# Side-chain changes in a helical minibinder against a YdhG-like protein

The binder covered a mixed surface on a YdhG-like domain-containing protein from the Patescibacteria group: a largely hydrophobic patch between helices and strands, a partly polar helix face beside it, and neighbouring loops. The 68-residue minibinder reached this surface mainly through its first and second helices.

Target sequence: MNNDLKAKLGDKWLVFNKLHQFILSLSPEMECRLCTVYVRYMLGNNIIAVVYFRGKFVSSCQLDVGFAFKGKPKNHSFINAKYMNYPNINYSIKLKNSNDITKKLTDIIKSMIILNPSKKSYAK

Starting binder sequence: MPPLTPEDREQILRYYRRRYRYARERFGPDQAEAVFRAILRRNRGFEGAMFGLSDEQAAALVAEVLRE

Co-folded model of the target and the binder:
């Protein structure tokens, strides 16, 4: 078994893994999907976050992370995510290393992120 | 097939324990295992891509969580 995502991320693995664990902590129902240049996080049909590790707007040394927020966060590192052209994703932040993911940042994300619980049919 | 690092193993176990706890609390003890396994099946492909986690490795970790 190979670790294709780890190889694709290279130096970005540590920041991605820290971010990934945080996003998963937002809900036990969080679903993850690896796409060609990003990872998509969903609750039911709702796109919660996208983590770009490659692509035309992503530099080689950072992640570009978009969230579905209730409004504009009080944090100057977040910018409008219109350039991503991704449904429901309205604010983004660039992260270079795991030290960028602070408790202050995660508290802001928790307060602003839209989580729309969806009942899963797996209970049937 | 390379073994999981201790760090990856503990990360996956922490995640599985959290989901099993959720399944028990939300759906009750009679349905917990079935719900837990269903949740994990939906994300099995991503675990393979992220950790190189085989079906055999995943099953062993699931069994460990269920014994707790």
């Amino acid at each position: 078994m190979n670790n294709d995502l780890k190889a694709k991320l290279g130096d970005k693995w540590l920041v991605f893994n820290k971010l990934h664990q945080f996003i998963l902590s937002l809900s036990p129902e969080m679903e993850c999907r690896l796409c060609t240049v990003y990872v998509r996080y969903m609750l039911g049909n709702n796109i919660i976050a996208v983590v770009y590790f490659r692509g035309k707007f992503v530099s080689s040394c950072q992640l570009d992370v978009g969230f579905a927020f209730k409004g504009k966060p009080k944090n100057h590192s977040f910018i409008n995510a219109k350039y991503m052209n991704y449904p429901n994703i309205n604010y983004s932040i660039k992260l270079k290393n795991s030290n960028d993911i602070t408790k202050k940042l995660t508290d802001i994300i928790k307060s602003m992120i839209i989580l729309n619980p969806s009942k899963k049919s797996y209970a049937k | 097939m390379p073994p999981l690092t201790p760090e990856d193993r503990e990360q996956i176990l922490r995640y599985y324990r959290r989901r099993y706890r959720y399944a028990r609390e939300r759906f009750g003890p009679d349905q917990a295992e079935a719900v837990f396994r269903a949740i994990l099946r939906r994300n099995r492909g991503f675990e393979g891509a992220m950790f190189g986690l085989s079906d055999e490795q995943a099953a062993a970790l699931v069994a460990e969580v269920l014994r707790e």

Binding was judged by how a structure prediction model rated each variant's interface, so structures and outcomes alike were computed rather than measured. Each trial made one change to the running best, initially the starting design.

## 1. Phe46→Met

Phe46→Met, in the binder's second helix, reduced predicted binding. The phenylalanine had sat among the target's Leu5, His20, Cys32, Arg33, Leu34 and Val39. Methionine kept most of these neighbours but lost Leu5 and Arg33, and binder Arg14 lost its hydrogen bond to target Gln21. The slimmer side chain may have filled the patch less well in this design.

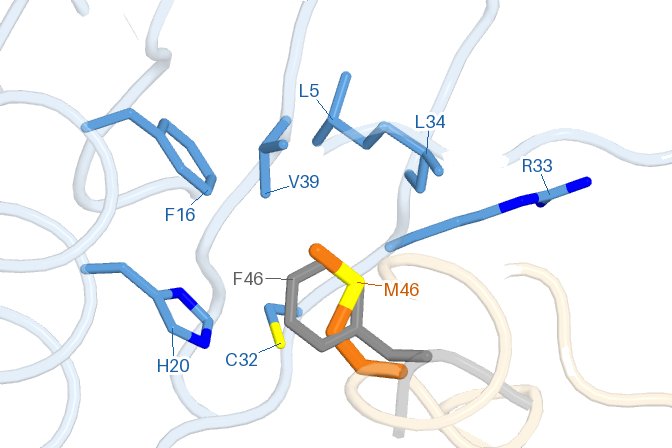
Phe46→Met near target Leu5, His20, Cys32 and Leu34, with the old side chain gray, the new one orange and target residues blue. The close-ups each come from a single predicted structure, whose polar contacts are dashed; the text follows the consensus of the predictions, so the two can differ.

## 2. Ala49→Ser

With Ala49→Ser, the modelled interaction got weaker. This second-helix alanine had formed a backbone-to-backbone hydrogen bond with target Leu5, whereas the serine variant could not be placed with confidence. Serine can make the same backbone bond, so its extra bulk or lower helix preference may have been responsible.

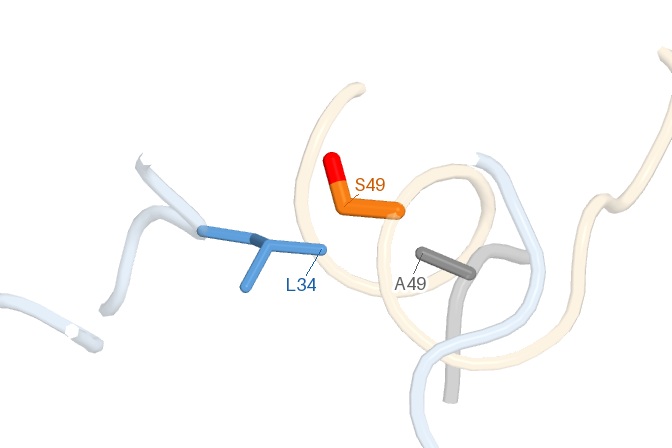
Ala49→Ser beside target Leu34.

## 3. Tyr15→Arg

Predicted affinity was far lower after Tyr15→Arg. The tyrosine had rested against target Leu24 from the binder's first helix, and with arginine there was no reliable bound model. A flexible, charged side chain was probably a poor substitute for a ring covering a hydrophobic residue.

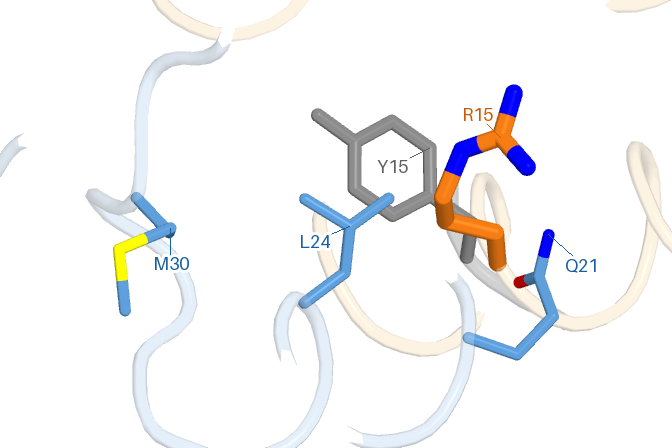
Tyr15→Arg with target Gln21, Leu24 and Met30.

## 4. Gln11→Glu

Gln11→Glu was expected to reduce affinity sharply. In the first helix, glutamine had hydrogen-bonded to target Asn17 and Gln21 and also lain against Gln21. The variant's binding arrangement was uncertain. Glutamate has nearly the same shape, but it carries a charge and cannot donate side-chain hydrogen bonds, either of which could matter against these neutral amides.

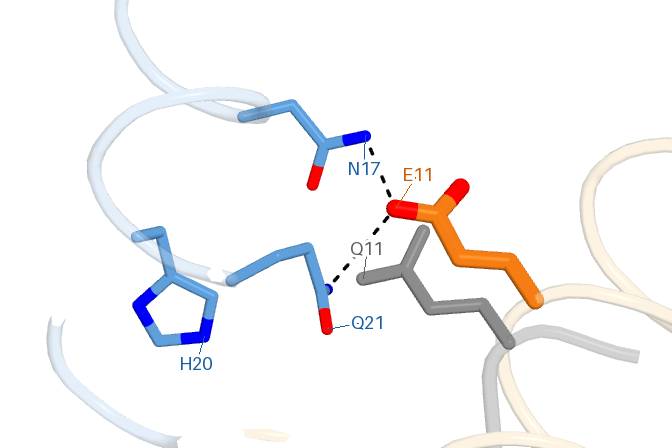
Gln11→Glu facing target Asn17, His20 and Gln21.

## 5. Phe46→Tyr

Phe46→Tyr made the modelled interaction much weaker. Phenylalanine's contacts with target Leu5, Leu34, Val39 and their neighbours gave way to a complex too uncertain to interpret. Tyrosine adds only a hydroxyl, which suggests that this patch had little room for it or no suitable hydrogen-bonding partner.

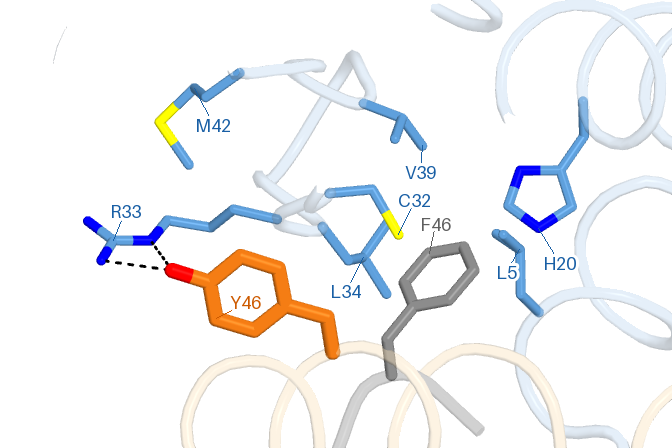
Phe46→Tyr among target Leu5, His20, Cys32, Leu34 and Val39.

## 6. Phe51→Leu

After Phe51→Leu, predicted binding was reduced. The second-helix phenylalanine had only grazed target Asn3, while leucine settled against Lys6 and Trp13. Elsewhere, binder Gln11 lost its packing and Arg14 its hydrogen bond with target Gln21, and binder Phe46 parted from target Leu5. Those losses may have outweighed the local gain.

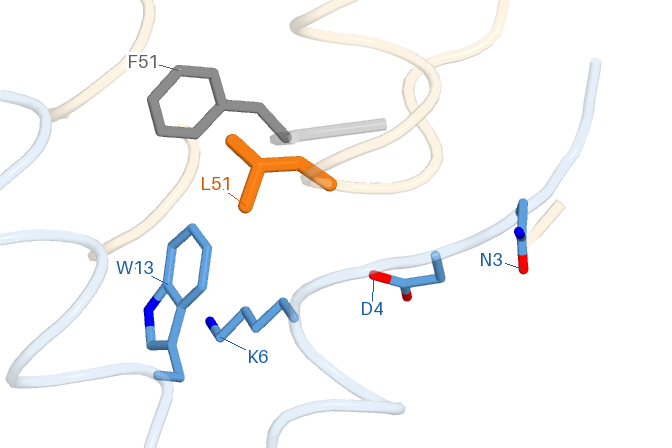
Phe51→Leu near target Asn3, Lys6 and Trp13.

## 7. Val35→Trp

Val35→Trp lowered predicted affinity. Valine, in the second helix, had packed against target Tyr122, but tryptophan found no lasting contact with the target. The binder shifted, and its Phe46 lost touch with target Leu5. The indole was probably too large for the space valine had occupied.

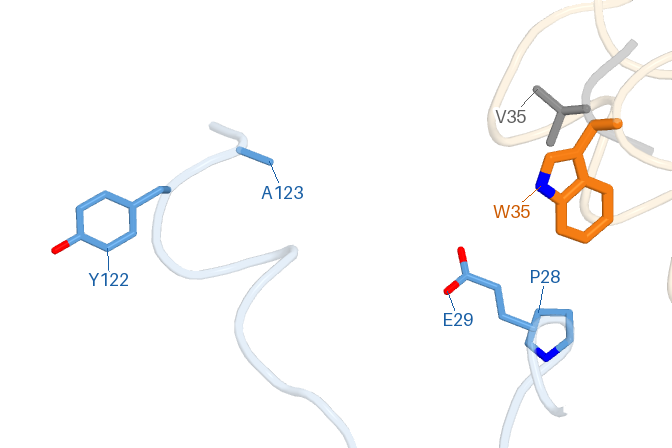
Val35→Trp with target Pro28, Glu29, Tyr122 and Ala123.

## 8. Arg19→Gln

The modelled interaction weakened with Arg19→Gln. From the first helix, arginine had hydrogen-bonded to the backbone of target Pro28 and Met30, whereas glutamine merely brushed Pro28. Arginine's length and multiple donors suit a loop's exposed carbonyls, and the shorter side chain apparently could not reach them. The starting design remained the running best.

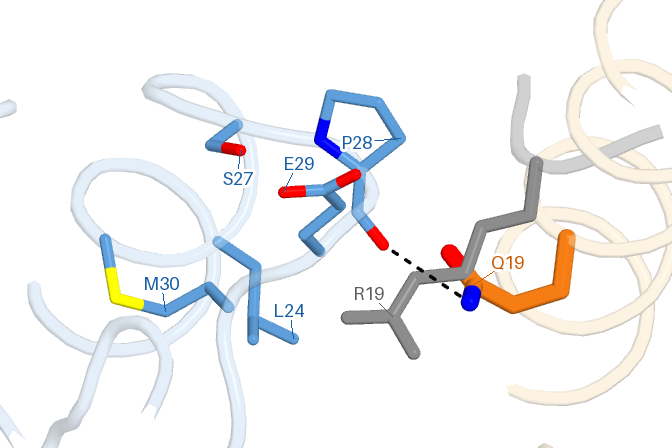
Arg19→Gln beside the target loop containing Ser27, Pro28, Glu29 and Met30.

## 9. Tyr22→Trp

Tyr22→Trp improved predicted binding. The first-helix tyrosine had lain against target Pro28 and Glu29 and hydrogen-bonded to Glu29. Tryptophan kept both packing contacts without the hydrogen bond, and the backbone of binder Gly52 also lost its bond to target Asn3. A broader ring over the proline may have been worth more than these polar contacts. This variant became the running best.

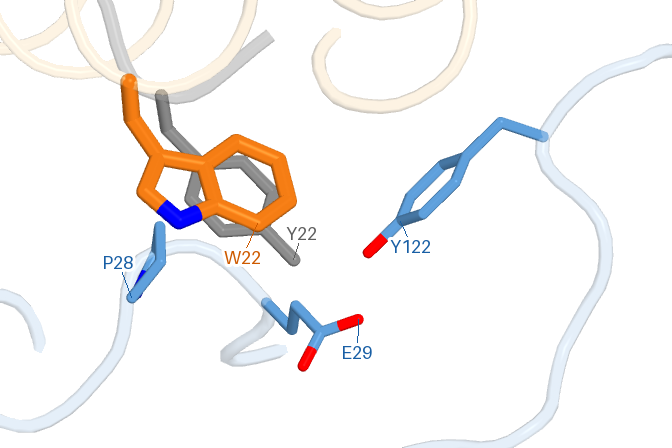
Tyr22→Trp with target Pro28, Glu29 and Tyr122.

## 10. Ala49→Val

Ala49→Val, made on the Trp22 design, was expected to reduce affinity. Alanine's backbone had bonded to that of target Asn2 and Leu5, while valine only skimmed Asn3, Asp4, Leu5 and Leu34. Binder Met50 picked up backbone bonds nearby, but binder Asn43 lost its bond to the backbone of target Cys32. The branched side chain may have disturbed the seating of the second helix.

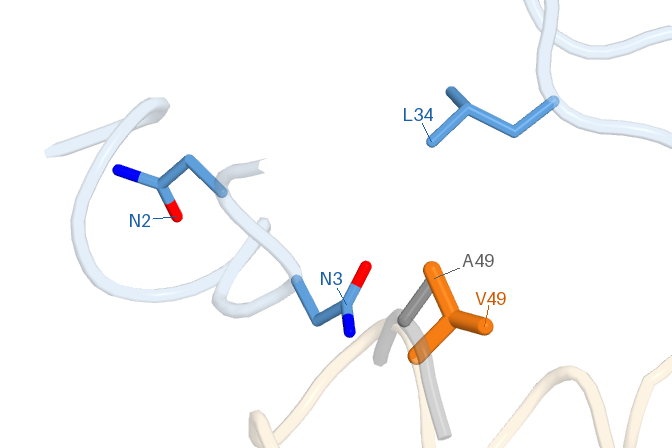
Ala49→Val near target Asn2, Asn3 and Leu34.

## 11. Phe46→Met

On the Trp22 design, Phe46→Met raised predicted affinity. Methionine retained phenylalanine's contacts with target Cys32, Leu34 and Val39, and exchanged Leu5 and His20 for Phe16. Its flexible chain may have fitted the patch better here.

The same change had weakened predicted binding in trial 1, and the two backgrounds differed only at binder position 22. The contacts did not establish why that mattered. The running best now carried Tyr22→Trp + Phe46→Met.

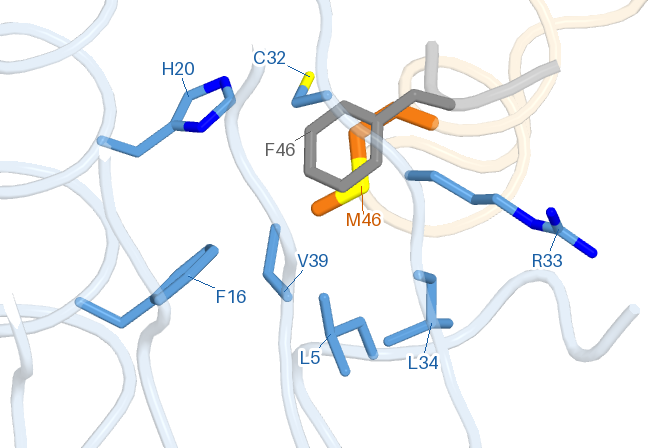
Phe46→Met among target Phe16, Cys32, Leu34 and Val39.

## 12. Ala38→Asp

Predicted binding was greatly reduced by Ala38→Asp. The second-helix alanine had lightly touched target Tyr122. Aspartate made no persistent contact, and binder Asn43 lost its hydrogen bond to the backbone of target Met30. The contacts explained little of so large an effect, though an unpaired charge near the tyrosine and aspartate's low helix preference were plausible causes.

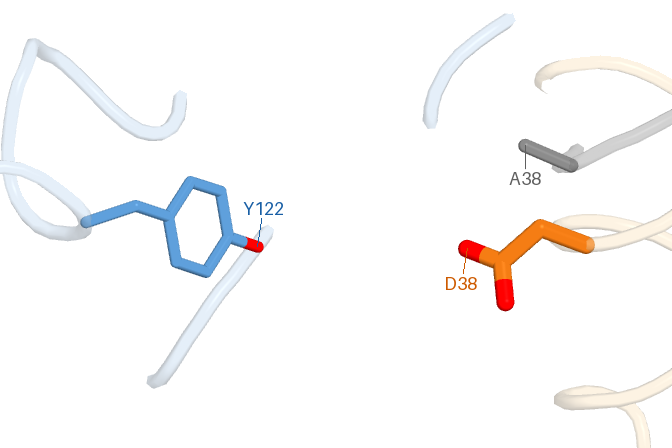
Ala38→Asp beside target Tyr122.

## 13. Ala49→Val

In the design carrying Trp22 and Met46, Ala49→Val gave far lower predicted affinity. Alanine had made backbone bonds with target Asp4 and Leu5; valine kept the Leu5 bond and pressed against Asn3 and Leu34. Binder Arg19 meanwhile lost its backbone partners Leu24 and Ser27 and its packing with Pro28 on the target, bonding to Met30 instead. Together with trials 2 and 10, this suggested little tolerance for anything larger than alanine.

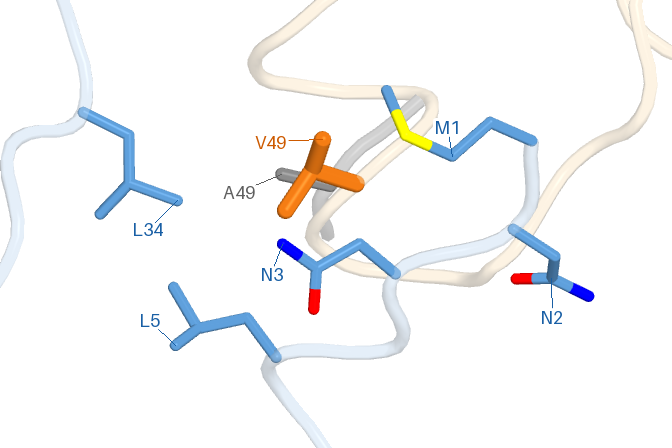
Ala49→Val with target Asn3, Leu5 and Leu34.

## 14. Pro2→Arg

With Pro2→Arg, the modelled interaction got much weaker. Proline, in the binder's N-terminal loop, had made no consistent target contact. Arginine formed a salt bridge with target Asp4 but also came close to the positive Lys6. Binder Arg19 lost its bonds to the backbone of target Leu24 and Ser27, and Asn43 its bond to Met30. Repulsion or a looser loop may have outweighed the new ion pair.

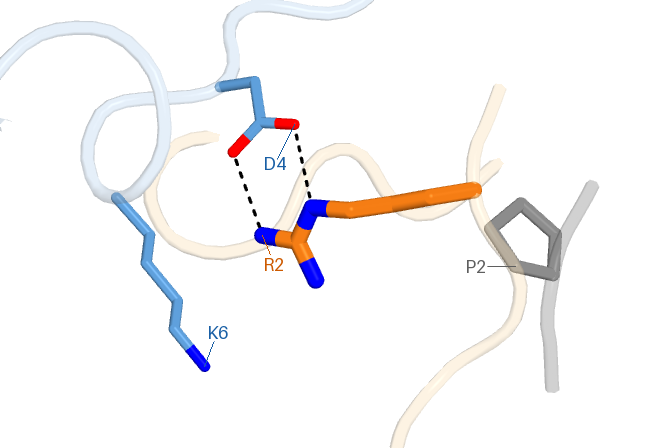
Pro2→Arg near target Asp4 and Lys6.

## 15. Gly45→Pro

Gly45→Pro was expected to enhance affinity. Neither residue held a steady contact with the target from this second-helix position, so the contacts did not explain the gain. Proline often disrupts helices, but here it may have fixed a useful backbone shape just before binder Met46. The change joined Trp22 and Met46 in the running best.

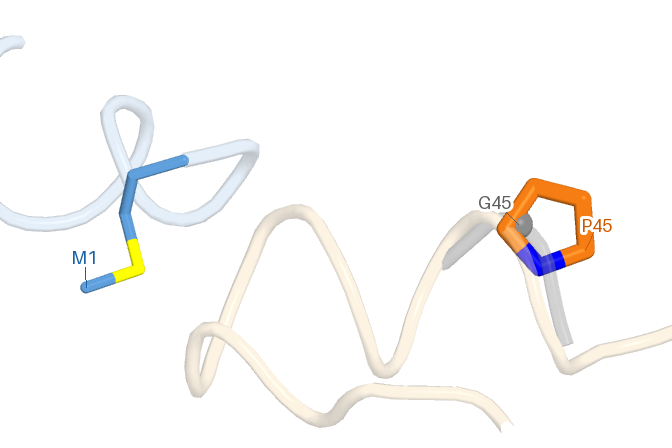
Gly45→Pro with target Met1.

## 16. Ala34→Trp

Ala34→Trp left predicted binding essentially unchanged. Alanine, in the second helix, had only just reached target Tyr122. Tryptophan lay against Tyr122, Ala123 and Lys124 and hydrogen-bonded to the backbone of Tyr122 and Ala123. These residues end the target chain and may be too mobile for extra contacts to count for much. The change was not kept.

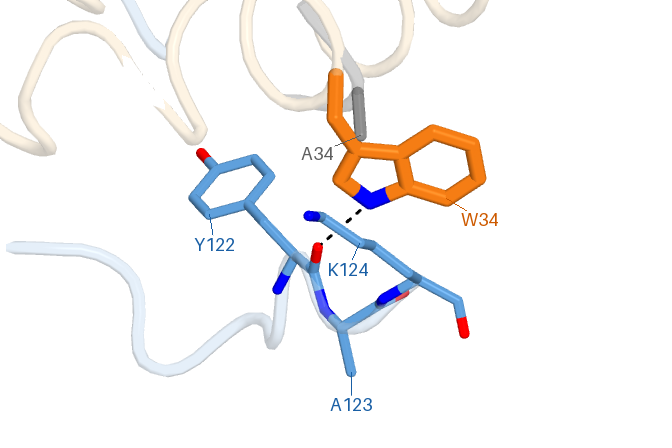
Ala34→Trp beside target Tyr122, Ala123 and Lys124.

## 17. Gly48→Ser

Predicted affinity stayed about the same after Gly48→Ser. Both residues made only glancing contact with target Asn2 and Asn3 from the second helix. There seemed to be room for a small side chain but little for it to gain, so the running best kept glycine.

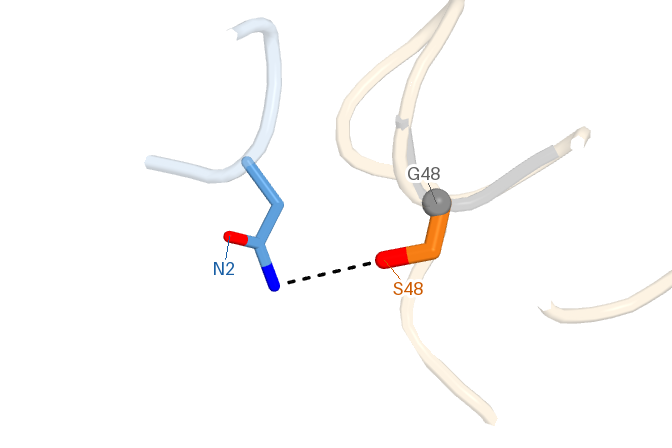
Gly48→Ser near target Asn2.

## 18. Arg42→Glu

Arg42→Glu weakened the modelled interaction. The second-helix arginine had packed against target Glu31 and Lys120, forming a salt bridge with Glu31 despite the nearby positive charge of Lys120. Glutamate still touched Glu31, but now set one negative charge beside another. Pairing with Glu31 evidently mattered more than avoiding Lys120.

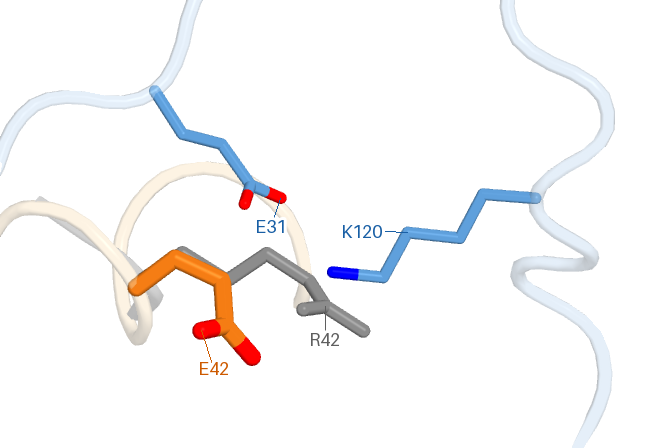
Arg42→Glu with target Glu31 and Lys120.

## The overall best design

The best design was the one from trial 15, carrying Tyr22→Trp + Gly45→Pro + Phe46→Met. Its predicted binding was far better than that of the starting design, and its interface was modelled with confidence.

Final binder sequence: MPPLTPEDREQILRYYRRRYRWARERFGPDQAEAVFRAILRRNRPMEGAMFGLSDEQAAALVAEVLRE

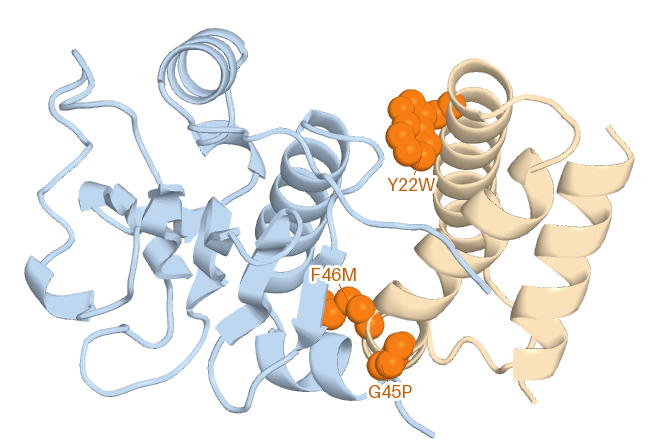
The whole final complex, with the target pale blue, the binder pale orange and the side chains that differ from the start as orange spheres.

## What this target wants from a binder

At the hydrophobic patch, the predictions favored nonpolar side chains. In the final model, binder Met46 contacted target Phe16, His20, Cys32, Leu34 and Val39, while Met50, which was never varied, covered Trp13, Phe16 and His20. Methionine beat phenylalanine at position 46 only with Trp22 present. Close by, the predictions favored proline at 45 and a small alanine at 49, whose backbone bonded to target Leu5.

Along the binder's first helix, they favored neutral Gln11 against target Asn17 and Gln21, aromatic Tyr15 on Leu24, long hydrogen-bonding Arg19 at the backbone around Pro28, and broad Trp22 over Pro28 and Glu29. On the second helix, they favored positive Arg42 opposite target Glu31 and compact Val35 against Tyr122. Untested polar links also persisted, from binder Asp8 to target Lys6, Arg14 to Gln21 and Asn43 to the Cys32 backbone.

The predictions disfavored acidic residues at binder positions 11, 38 and 42, arginine at 2 and 15, glutamine at 19, tyrosine at 46, leucine at 51 and added bulk at 35 or 49. New contacts at the target's chain ends brought no predicted benefit, so the modelled preference was for a close fit that preserved the central packing and hydrogen bonds.